Mutations in an antibody Fv directed at UDP-N-acetylglucosamine 2-epimerase

A loop lysine, ringed by residues from both antibody chains, marked the site on the target, a UDP-N-acetylglucosamine 2-epimerase sequence from a hydrothermal vent metagenome. However plausible, the structures and binding effects described here were computed and not measured.

Target sequence: MLGPVRQEVLSGYSNKSKFDKLNTKLKYFEDTQIVDDDYVQAATFSNTCRSKGVQGSHIDFLICAVAFRLKSEIFTTDNDFSYYEKHIPIQLFKM

Starting design: VH: QVQLVESGGGLVKPGGSLRLSCVSSGFEFRIYYMSWVRQAPGGGLEWVANIRSYPSSIYYVDSVKGRFTSSRDNTKNSLFLQLNSLRAEDTGIYYCTREDITEYNWGQGTLVTVSS VL: DVVLTQSPLSLPVILGQPASISCRSSQSLVNKYGNTYLNWFQQRPGQSPRRLIYKVSERASGVPERFSGSGSGTDFTLEISRVEAEDVGIYYCMQTTGDKYTFGQGTKVEIK

Modelled complex:
């Protein structure tokens, strides 16, 4: 369950459009269990991208880590994920 | 360029032990899941072990459970396989592999021969 | 445990003719997110294996267009549209859907 993480992340946003986009991302994981390995992997992904000059939010890399573990595609309109894809092993859904 | 180089193979008697190593370069080792795959004489390939990027999760083929232990050292870009209680059927070429979505990389392998 | 069964195990081929290899899984290889991680590998004599096909039908970088993969669920096929001399070797299917992976037995392809 992502409830506490979702609340913490959403409470940091003041822009309504960004809030709605983030809330949509978090709904992707509504029925997905996050495991301890996901948090470690998300930190590793964040550090890898940062070492290449690519910054991202904590929730973005958690999404990446969970999708990586589950061998699942990430459905997103957020262009930031295309920059992550260059440096970490994620799959973006192509229309 | 991704490179994987295995070492540590050799001739050993049944019941003996070997420690295999795989040194990697050309990619961010710590973010990738790694595997050991072996090839028996005559060509058959068998997956042996998976080790996730954080080594809290390691999976083994049933025939080696309790005898083989895989580990990794992310600071040395190195993957290890400790082979204990070796049997003749463990004879083969041992590869380390890196799985990425669009790539699957193999080393050149290291030969393990278990014979009286 | 997932078992992959290849057919045939030995495949004599004629240069320039098509060839195909079957791989059948003991259980569905579709994960709960709709992805199927069935791979095909080629091992030429004296070389390490290389991946030809991933995710059932996606050709790996540098793999000639004469190689194609198809199938779904439990039945998968590798096709070579026009066999060339360099295609000699052993072909393996491999599933990487779950936490434990498995290979098929291999199919030895040789020129008649």
């Amino acid at each position: 369950m992502l409830g506490p993480v979702r609340q913490e992340v959403l409470s940091g946003y003041s822009n309504k459009s960004k809030f709605d986009k983030l809330n949509t991302k978090l709904k992707y994981f509504e029925d997905t269990q996050i495991v301890d390995d996901d948090y470690v992997q998300a930190a590793t992904f964040s550090n890898t991208c940062r070492s290449k000059g690519v910054q991202g939010s904590h929730i973005d890399f958690l999404i990446c880590a969970v999708a990586f573990r589950l061998k699942s595609e990430i459905f997103t309109t957020d262009n930031d994920f295309s920059y992550y894809e260059k440096h970490i092993p994620i799959q973006l859904f192509k229309m | 360029q991704v490179q994987l180089v295995e070492s540590g193979g050799g001739l050993v008697k049944p019941g003996g032990s070997l420690r295999l190593s795989c040194v990697s370069s050309g990619f961010e080792f710590r973010i990738y899941y790694m595997s050991w795959v072996r090839q028996a004489p005559g060509g058959g390939l068998e997956w042996v072990a998976n080790i996730r990027s954080y080594p809290s999760s390691i999976y083994y083929v049933d025939s080696v459970k309790g005898r083989f232990t895989s580990s990794r050292d992310n600071t040395k870009n190195s993957l290890f396989l400790q082979l204990n209680s070796l049997r003749a059927e463990d004879t083969g070429i041992y590869y380390c592999t890196r799985e990425d979505i669009t790539e699957y990389n193999w080393g050149q392998g290291t030969l393990v021969t278990v014979s009286s | 445990d997932v078992v992959l069964t290849q057919s045939p195990l030995s495949l004599p081929v004629i240069l320039g003719q098509p060839a195909s290899i079957s791989c059948r899984s003991s259980q569905s290889l579709v994960n709960k997110y709709g992805n199927t991680y069935l791979n095909w590998f080629q091992q030429r004599p004296g070389q390490s294996p290389r991946r030809l096909i991933y995710k059932v039908s996606e050709r790996a970088s540098g793999v000639p267009e004469r190689f194609s993969g198809s199938g779904s669920g439990t039945d998968f096929t590798l096709e070579i549209s026009r066999v060339e001399a360099e295609d000699v070797g052993i072909y393996y299917c491999m599933q990487t859907t779950g936490d434990k992976y498995t290979f098929g037995q291999g199919t030895k392809v040789e020129i008649k």

Antibody residues are labelled HC (heavy chain) or LC (light chain), and unlabelled residues belong to the target. Numbering is sequential along each chain and follows no antibody scheme.

In the starting model, the target's Lys71 formed a salt bridge with HC Glu99 and hydrogen bonds with the light chain. HC Ile31 lay against Thr44, Phe45, Ile88 and Pro89, while serines in CDR-H2 hydrogen-bonded to Asp37 and Gln41.

The first mutant had methionine in place of HC Ile31, isoleucine in place of HC Tyr32 and phenylalanine in place of HC Tyr33. It came out far behind the starting design in the prediction. The original residues had covered a largely hydrophobic surface including Phe45, Phe68 and Pro89. The mutant could not be placed reliably on the target, and no single mutation could be blamed.

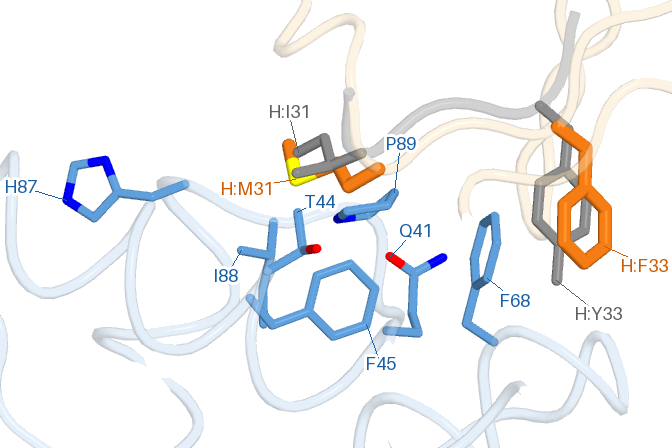
Methionine in place of HC Ile31 and phenylalanine in place of HC Tyr33, with old side chains gray, new ones orange and target residues, including Phe45, Phe68 and Pro89, blue. The close-ups each come from a single predicted structure, whose polar contacts are dashed; the description keeps to bonds found in a majority of the models.

Asparagine in place of HC Tyr33, alanine in place of HC Tyr54 and threonine in place of HC Ser57 together gave a predicted loss. The tyrosines had rested on Phe68 and Val40, respectively, and the serine had hydrogen-bonded to Asp37. Removing the rings may have cost packing, but the new binding geometry was too uncertain to tell.

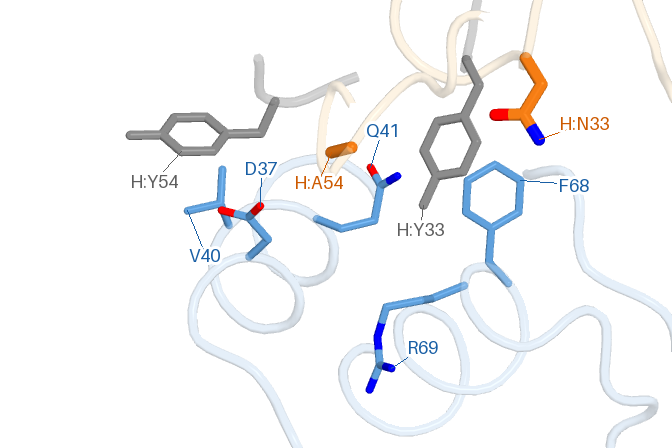
Alanine in place of HC Tyr54 and asparagine in place of HC Tyr33, with Asp37, Val40, Phe68 and Arg69.

A mutant with leucine in place of both HC Ile31 and HC Ile101, plus histidine in place of LC Tyr37, was predicted to stabilize the complex. HC Leu31 kept the backbone hydrogen bond to Gln41 and the hydrophobic contacts, exchanging Thr44 for Thr48. HC Leu101 stayed against Gln91 but shifted from Pro89 and Ile90 to Lys71. LC His37 still touched Lys71, but hydrogen-bonded to the Leu70 backbone instead of the Lys71 backbone and Gln91. Elsewhere, HC Arg52 gained a salt bridge with Asp37, and LC Asn31 lost its hydrogen bonds. The mutations' separate contributions were unknown, and all were carried forward in the best design so far.

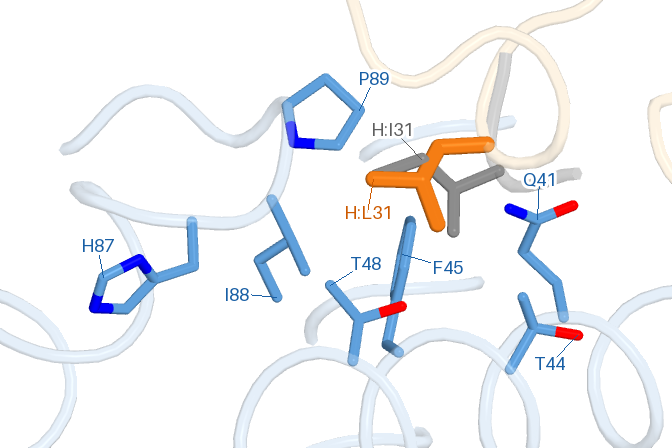
Leucine in place of HC Ile31, with Gln41, Phe45, Thr48, Ile88 and Pro89.

Phenylalanine in place of HC Tyr32, with proline in place of both HC Arg52 and HC Leu101, was predicted to be harmful. The phenylalanine added contact with Phe68, but HC Pro52 could not form the salt bridge with Asp37, and HC Pro101 left Lys71 for Pro89. The salt bridge between HC Glu99 and Lys71 also disappeared, perhaps because proline constrained the loop.

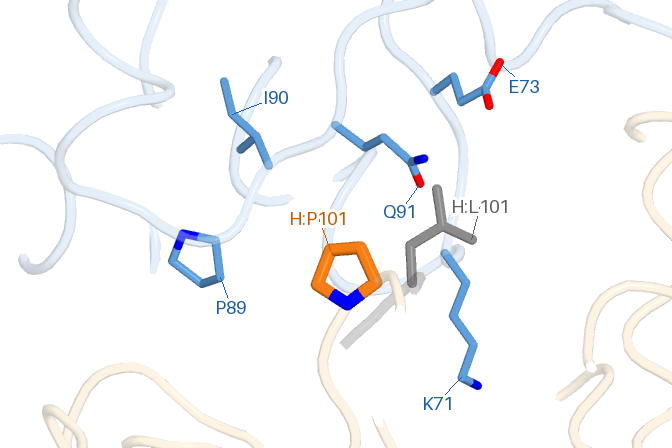
Proline in place of HC Leu101, with Lys71, Pro89 and Gln91.

Arginine in place of HC Thr102 brought a predicted gain and was kept. Threonine had simply rested against Gln91, whereas arginine also hydrogen-bonded to it. The longer side chain, tipped with hydrogen-bond donors, probably suited this polar edge of the site.

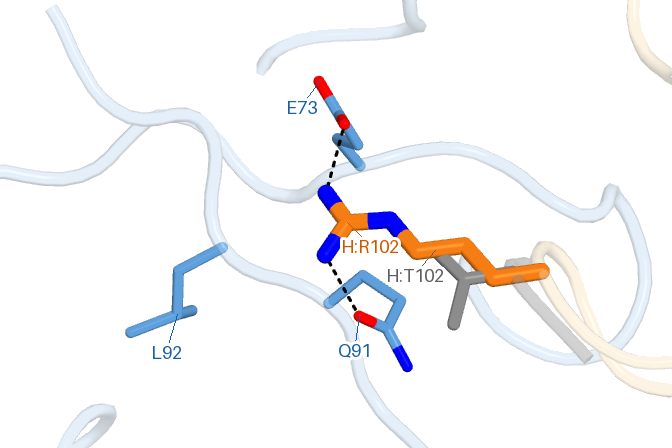
Arginine in place of HC Thr102, with Glu73, Gln91 and Leu92.

With glycine in place of HC Arg52, the mutant came out behind the best design so far in the prediction. Arginine had paired with Asp37 and lain against Arg69, while glycine made no lasting contact. Relief from the like charge of Arg69 apparently did not repay the lost interactions, which included HC Tyr33 touching that residue.

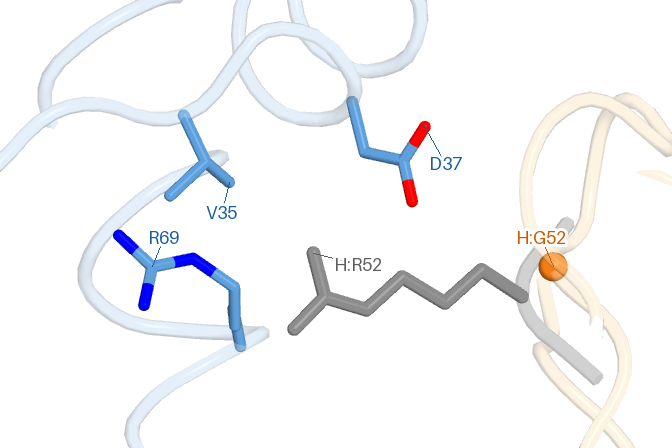
Glycine in place of HC Arg52, with Val35, Asp37 and Arg69.

Tyrosine in place of HC Leu31 was predicted to destabilize the complex severely. Leucine had fitted among Phe45, Thr48, Ile88 and Pro89. No dependable arrangement emerged for the mutant, suggesting that a bulky ring with a polar tip was poorly accommodated there.

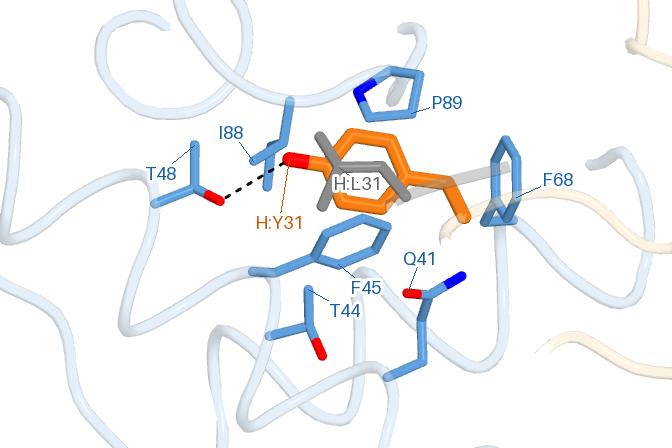
Tyrosine in place of HC Leu31, with Phe45, Thr48, Ile88 and Pro89.

Asparagine in place of HC Leu101 produced a predicted loss. It hydrogen-bonded to Gln91 but gave up leucine's packing against Lys71 and Glu73, and HC Arg102 lost its hold on Gln91. The new bond may merely have displaced a neighbour's, and a salt bridge gained between LC Lys55 and Glu73 did not compensate.

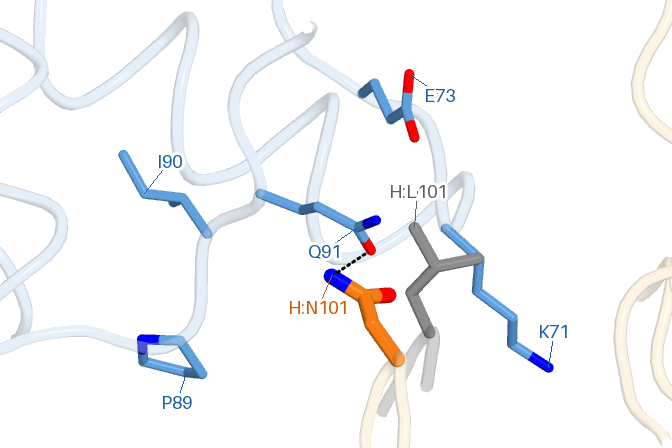
Asparagine in place of HC Leu101, with Lys71, Glu73 and Gln91.

Histidine in place of HC Tyr32 was predicted to be harmful. Both rings lay against Pro89, so the contacts did not explain the difference.

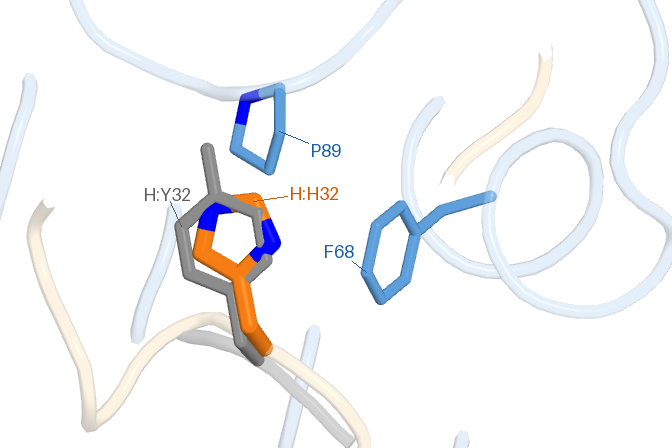
Histidine in place of HC Tyr32, with Phe68 and Pro89.

Combining lysine in place of HC Tyr33, tyrosine in place of HC Arg52 and tryptophan in place of HC Leu101 led to a large predicted loss. The lysine abandoned Phe68 and Arg69 and brought a positive charge close to Lys71, while HC Tyr52 found no stable partner. Tryptophan extended leucine's contacts to Ser72, but the backbone bond from HC Leu31 to Gln41 was lost. Repulsion and missing contacts plausibly outweighed the added surface.

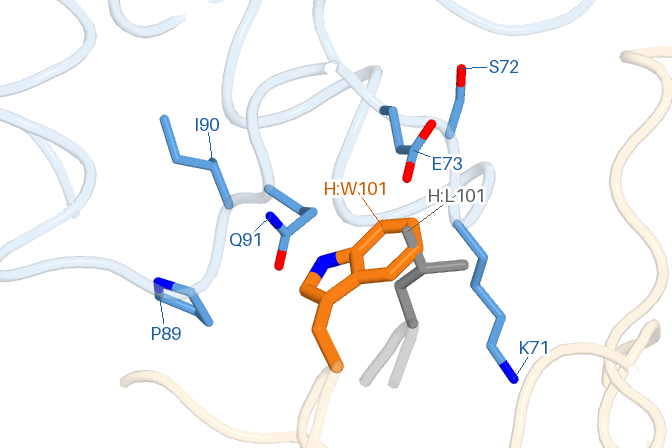
Tryptophan in place of HC Leu101, with Lys71, Ser72, Glu73 and Gln91.

The next mutant carried glutamate in place of HC Arg52, glutamine in place of HC Leu101 and arginine in place of LC Asn35, and came out far behind in the prediction. The antibody sat differently on the target, with HC Glu52 hydrogen-bonded to Asn47 and both HC Gln101 and LC Arg35 engaging Asp80. These partners seemed a poor substitute for the earlier ones around Asp37, Lys71 and Ser72.

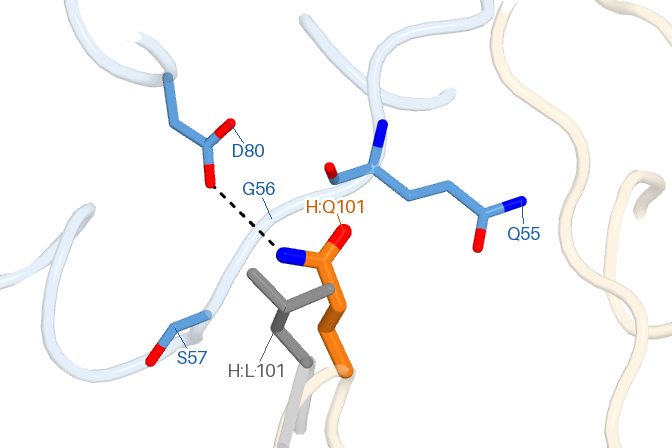
Glutamine in place of HC Leu101, with the earlier antibody laid onto the mutant's pose beside Gly56 and Asp80.

Aspartate in place of LC Asn31 was predicted to be harmless but no better, and was not adopted. By this stage the asparagine had no persistent target contact, and aspartate made none either.

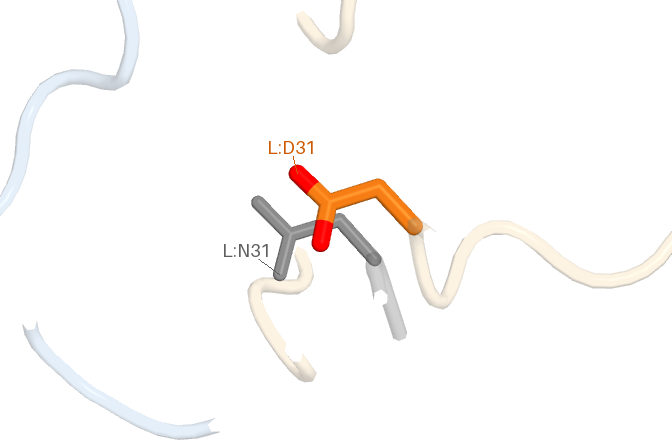
Aspartate in place of LC Asn31, with no target residue near enough to draw.

Serine in place of LC Asn35 left the prediction essentially unchanged and was not retained. Asparagine had hydrogen-bonded to Ser72, which the shorter serine only grazed, so that bond probably contributed little.

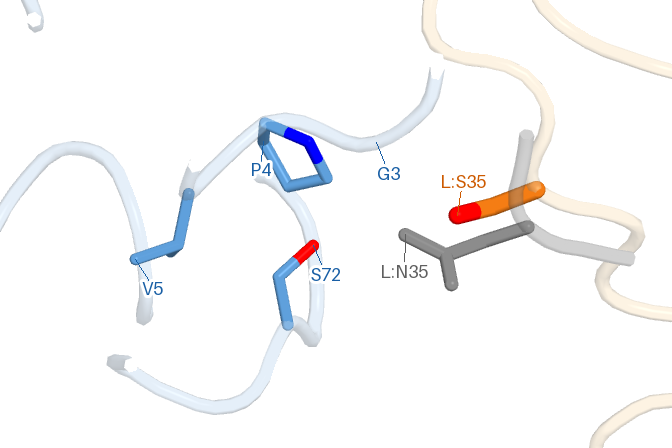
Serine in place of LC Asn35, with Pro4, Val5 and Ser72.

Glutamate in place of HC Tyr33 was predicted to be very harmful. Tyrosine had lain across Phe68 and Arg69, and the mutant yielded no trustworthy placement. Despite the positive charges nearby, a carboxylate apparently could not stand in for the ring.

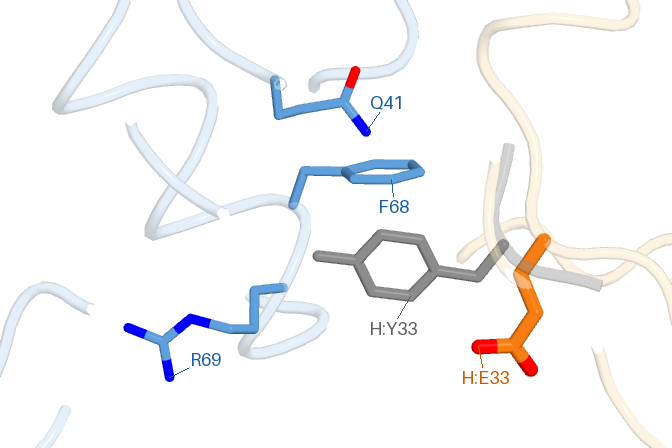
Glutamate in place of HC Tyr33, with Gln41, Phe68 and Arg69.

Serine in place of both HC Tyr54 and HC Asp100, with aspartate in place of LC Asn31, came out ahead in the prediction, and all were kept. HC Ser54 preserved the contact with Val40 and added side-chain and backbone hydrogen bonds to Asp37. Neighbouring HC Ser53 gained a backbone bond to Asp37 and packing against Val40 and Gln41, although HC Arg52 lost its salt bridge. As before, HC position 100 only brushed Phe68 and LC position 31 had no regular partner. A closer fit of CDR-H2 around Asp37 was a plausible explanation, but neither serine was tested alone.

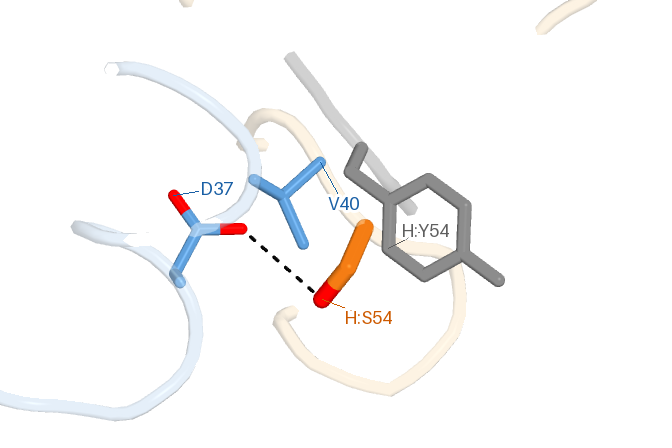
Serine in place of HC Tyr54, with Asp37 and Val40.

This mutant was the best overall and came out far ahead of the starting design in the prediction. Its new residues were HC Leu31, HC Ser54, HC Ser100, HC Leu101, HC Arg102, LC Asp31 and LC His37.

Final design: VH: QVQLVESGGGLVKPGGSLRLSCVSSGFEFRLYYMSWVRQAPGGGLEWVANIRSSPSSIYYVDSVKGRFTSSRDNTKNSLFLQLNSLRAEDTGIYYCTRESLREYNWGQGTLVTVSS VL: DVVLTQSPLSLPVILGQPASISCRSSQSLVDKYGNTHLNWFQQRPGQSPRRLIYKVSERASGVPERFSGSGSGTDFTLEISRVEAEDVGIYYCMQTTGDKYTFGQGTKVEIK

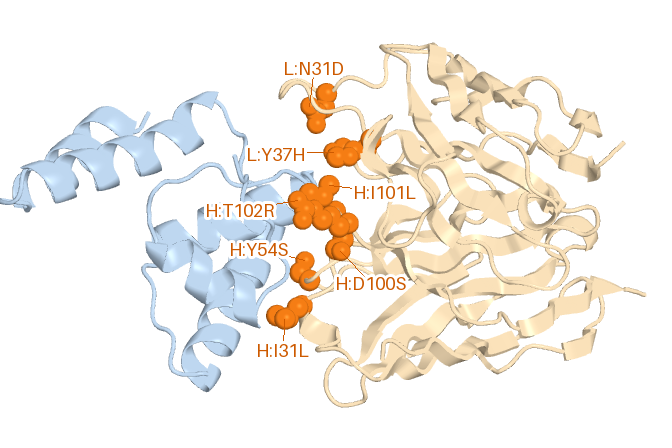
The whole final complex, with the target pale blue, the antibody pale orange and side chains differing from the start as orange spheres.

Overall, the predictions favored a branched aliphatic residue at HC position 31 against Phe45, Ile88 and Pro89, another at HC position 101 against Lys71 and Gln91, and tyrosines at HC positions 32 and 33 over Pro89, Phe68 and Arg69. Polar contacts completed the preferred interface. Small hydrogen-bond donors at HC positions 53, 54 and 57 met Asp37, with HC Arg52 retained alongside, and HC Arg102 reached Gln91 and, in the final model, Glu73. Lys71 was held by the acidic HC Glu99, together with LC His37, LC Tyr101 and the backbone of LC Thr96.

LC positions 31 and 35 tolerated the small polar replacements tried. Single mutations argued against tyrosine at HC position 31, histidine at HC 32, glutamate at HC 33, glycine at HC 52 and asparagine at HC 101. Less certainly, because they appeared only in combinations, the predictions also disfavored prolines at HC positions 52 and 101 and a positive charge beside Lys71.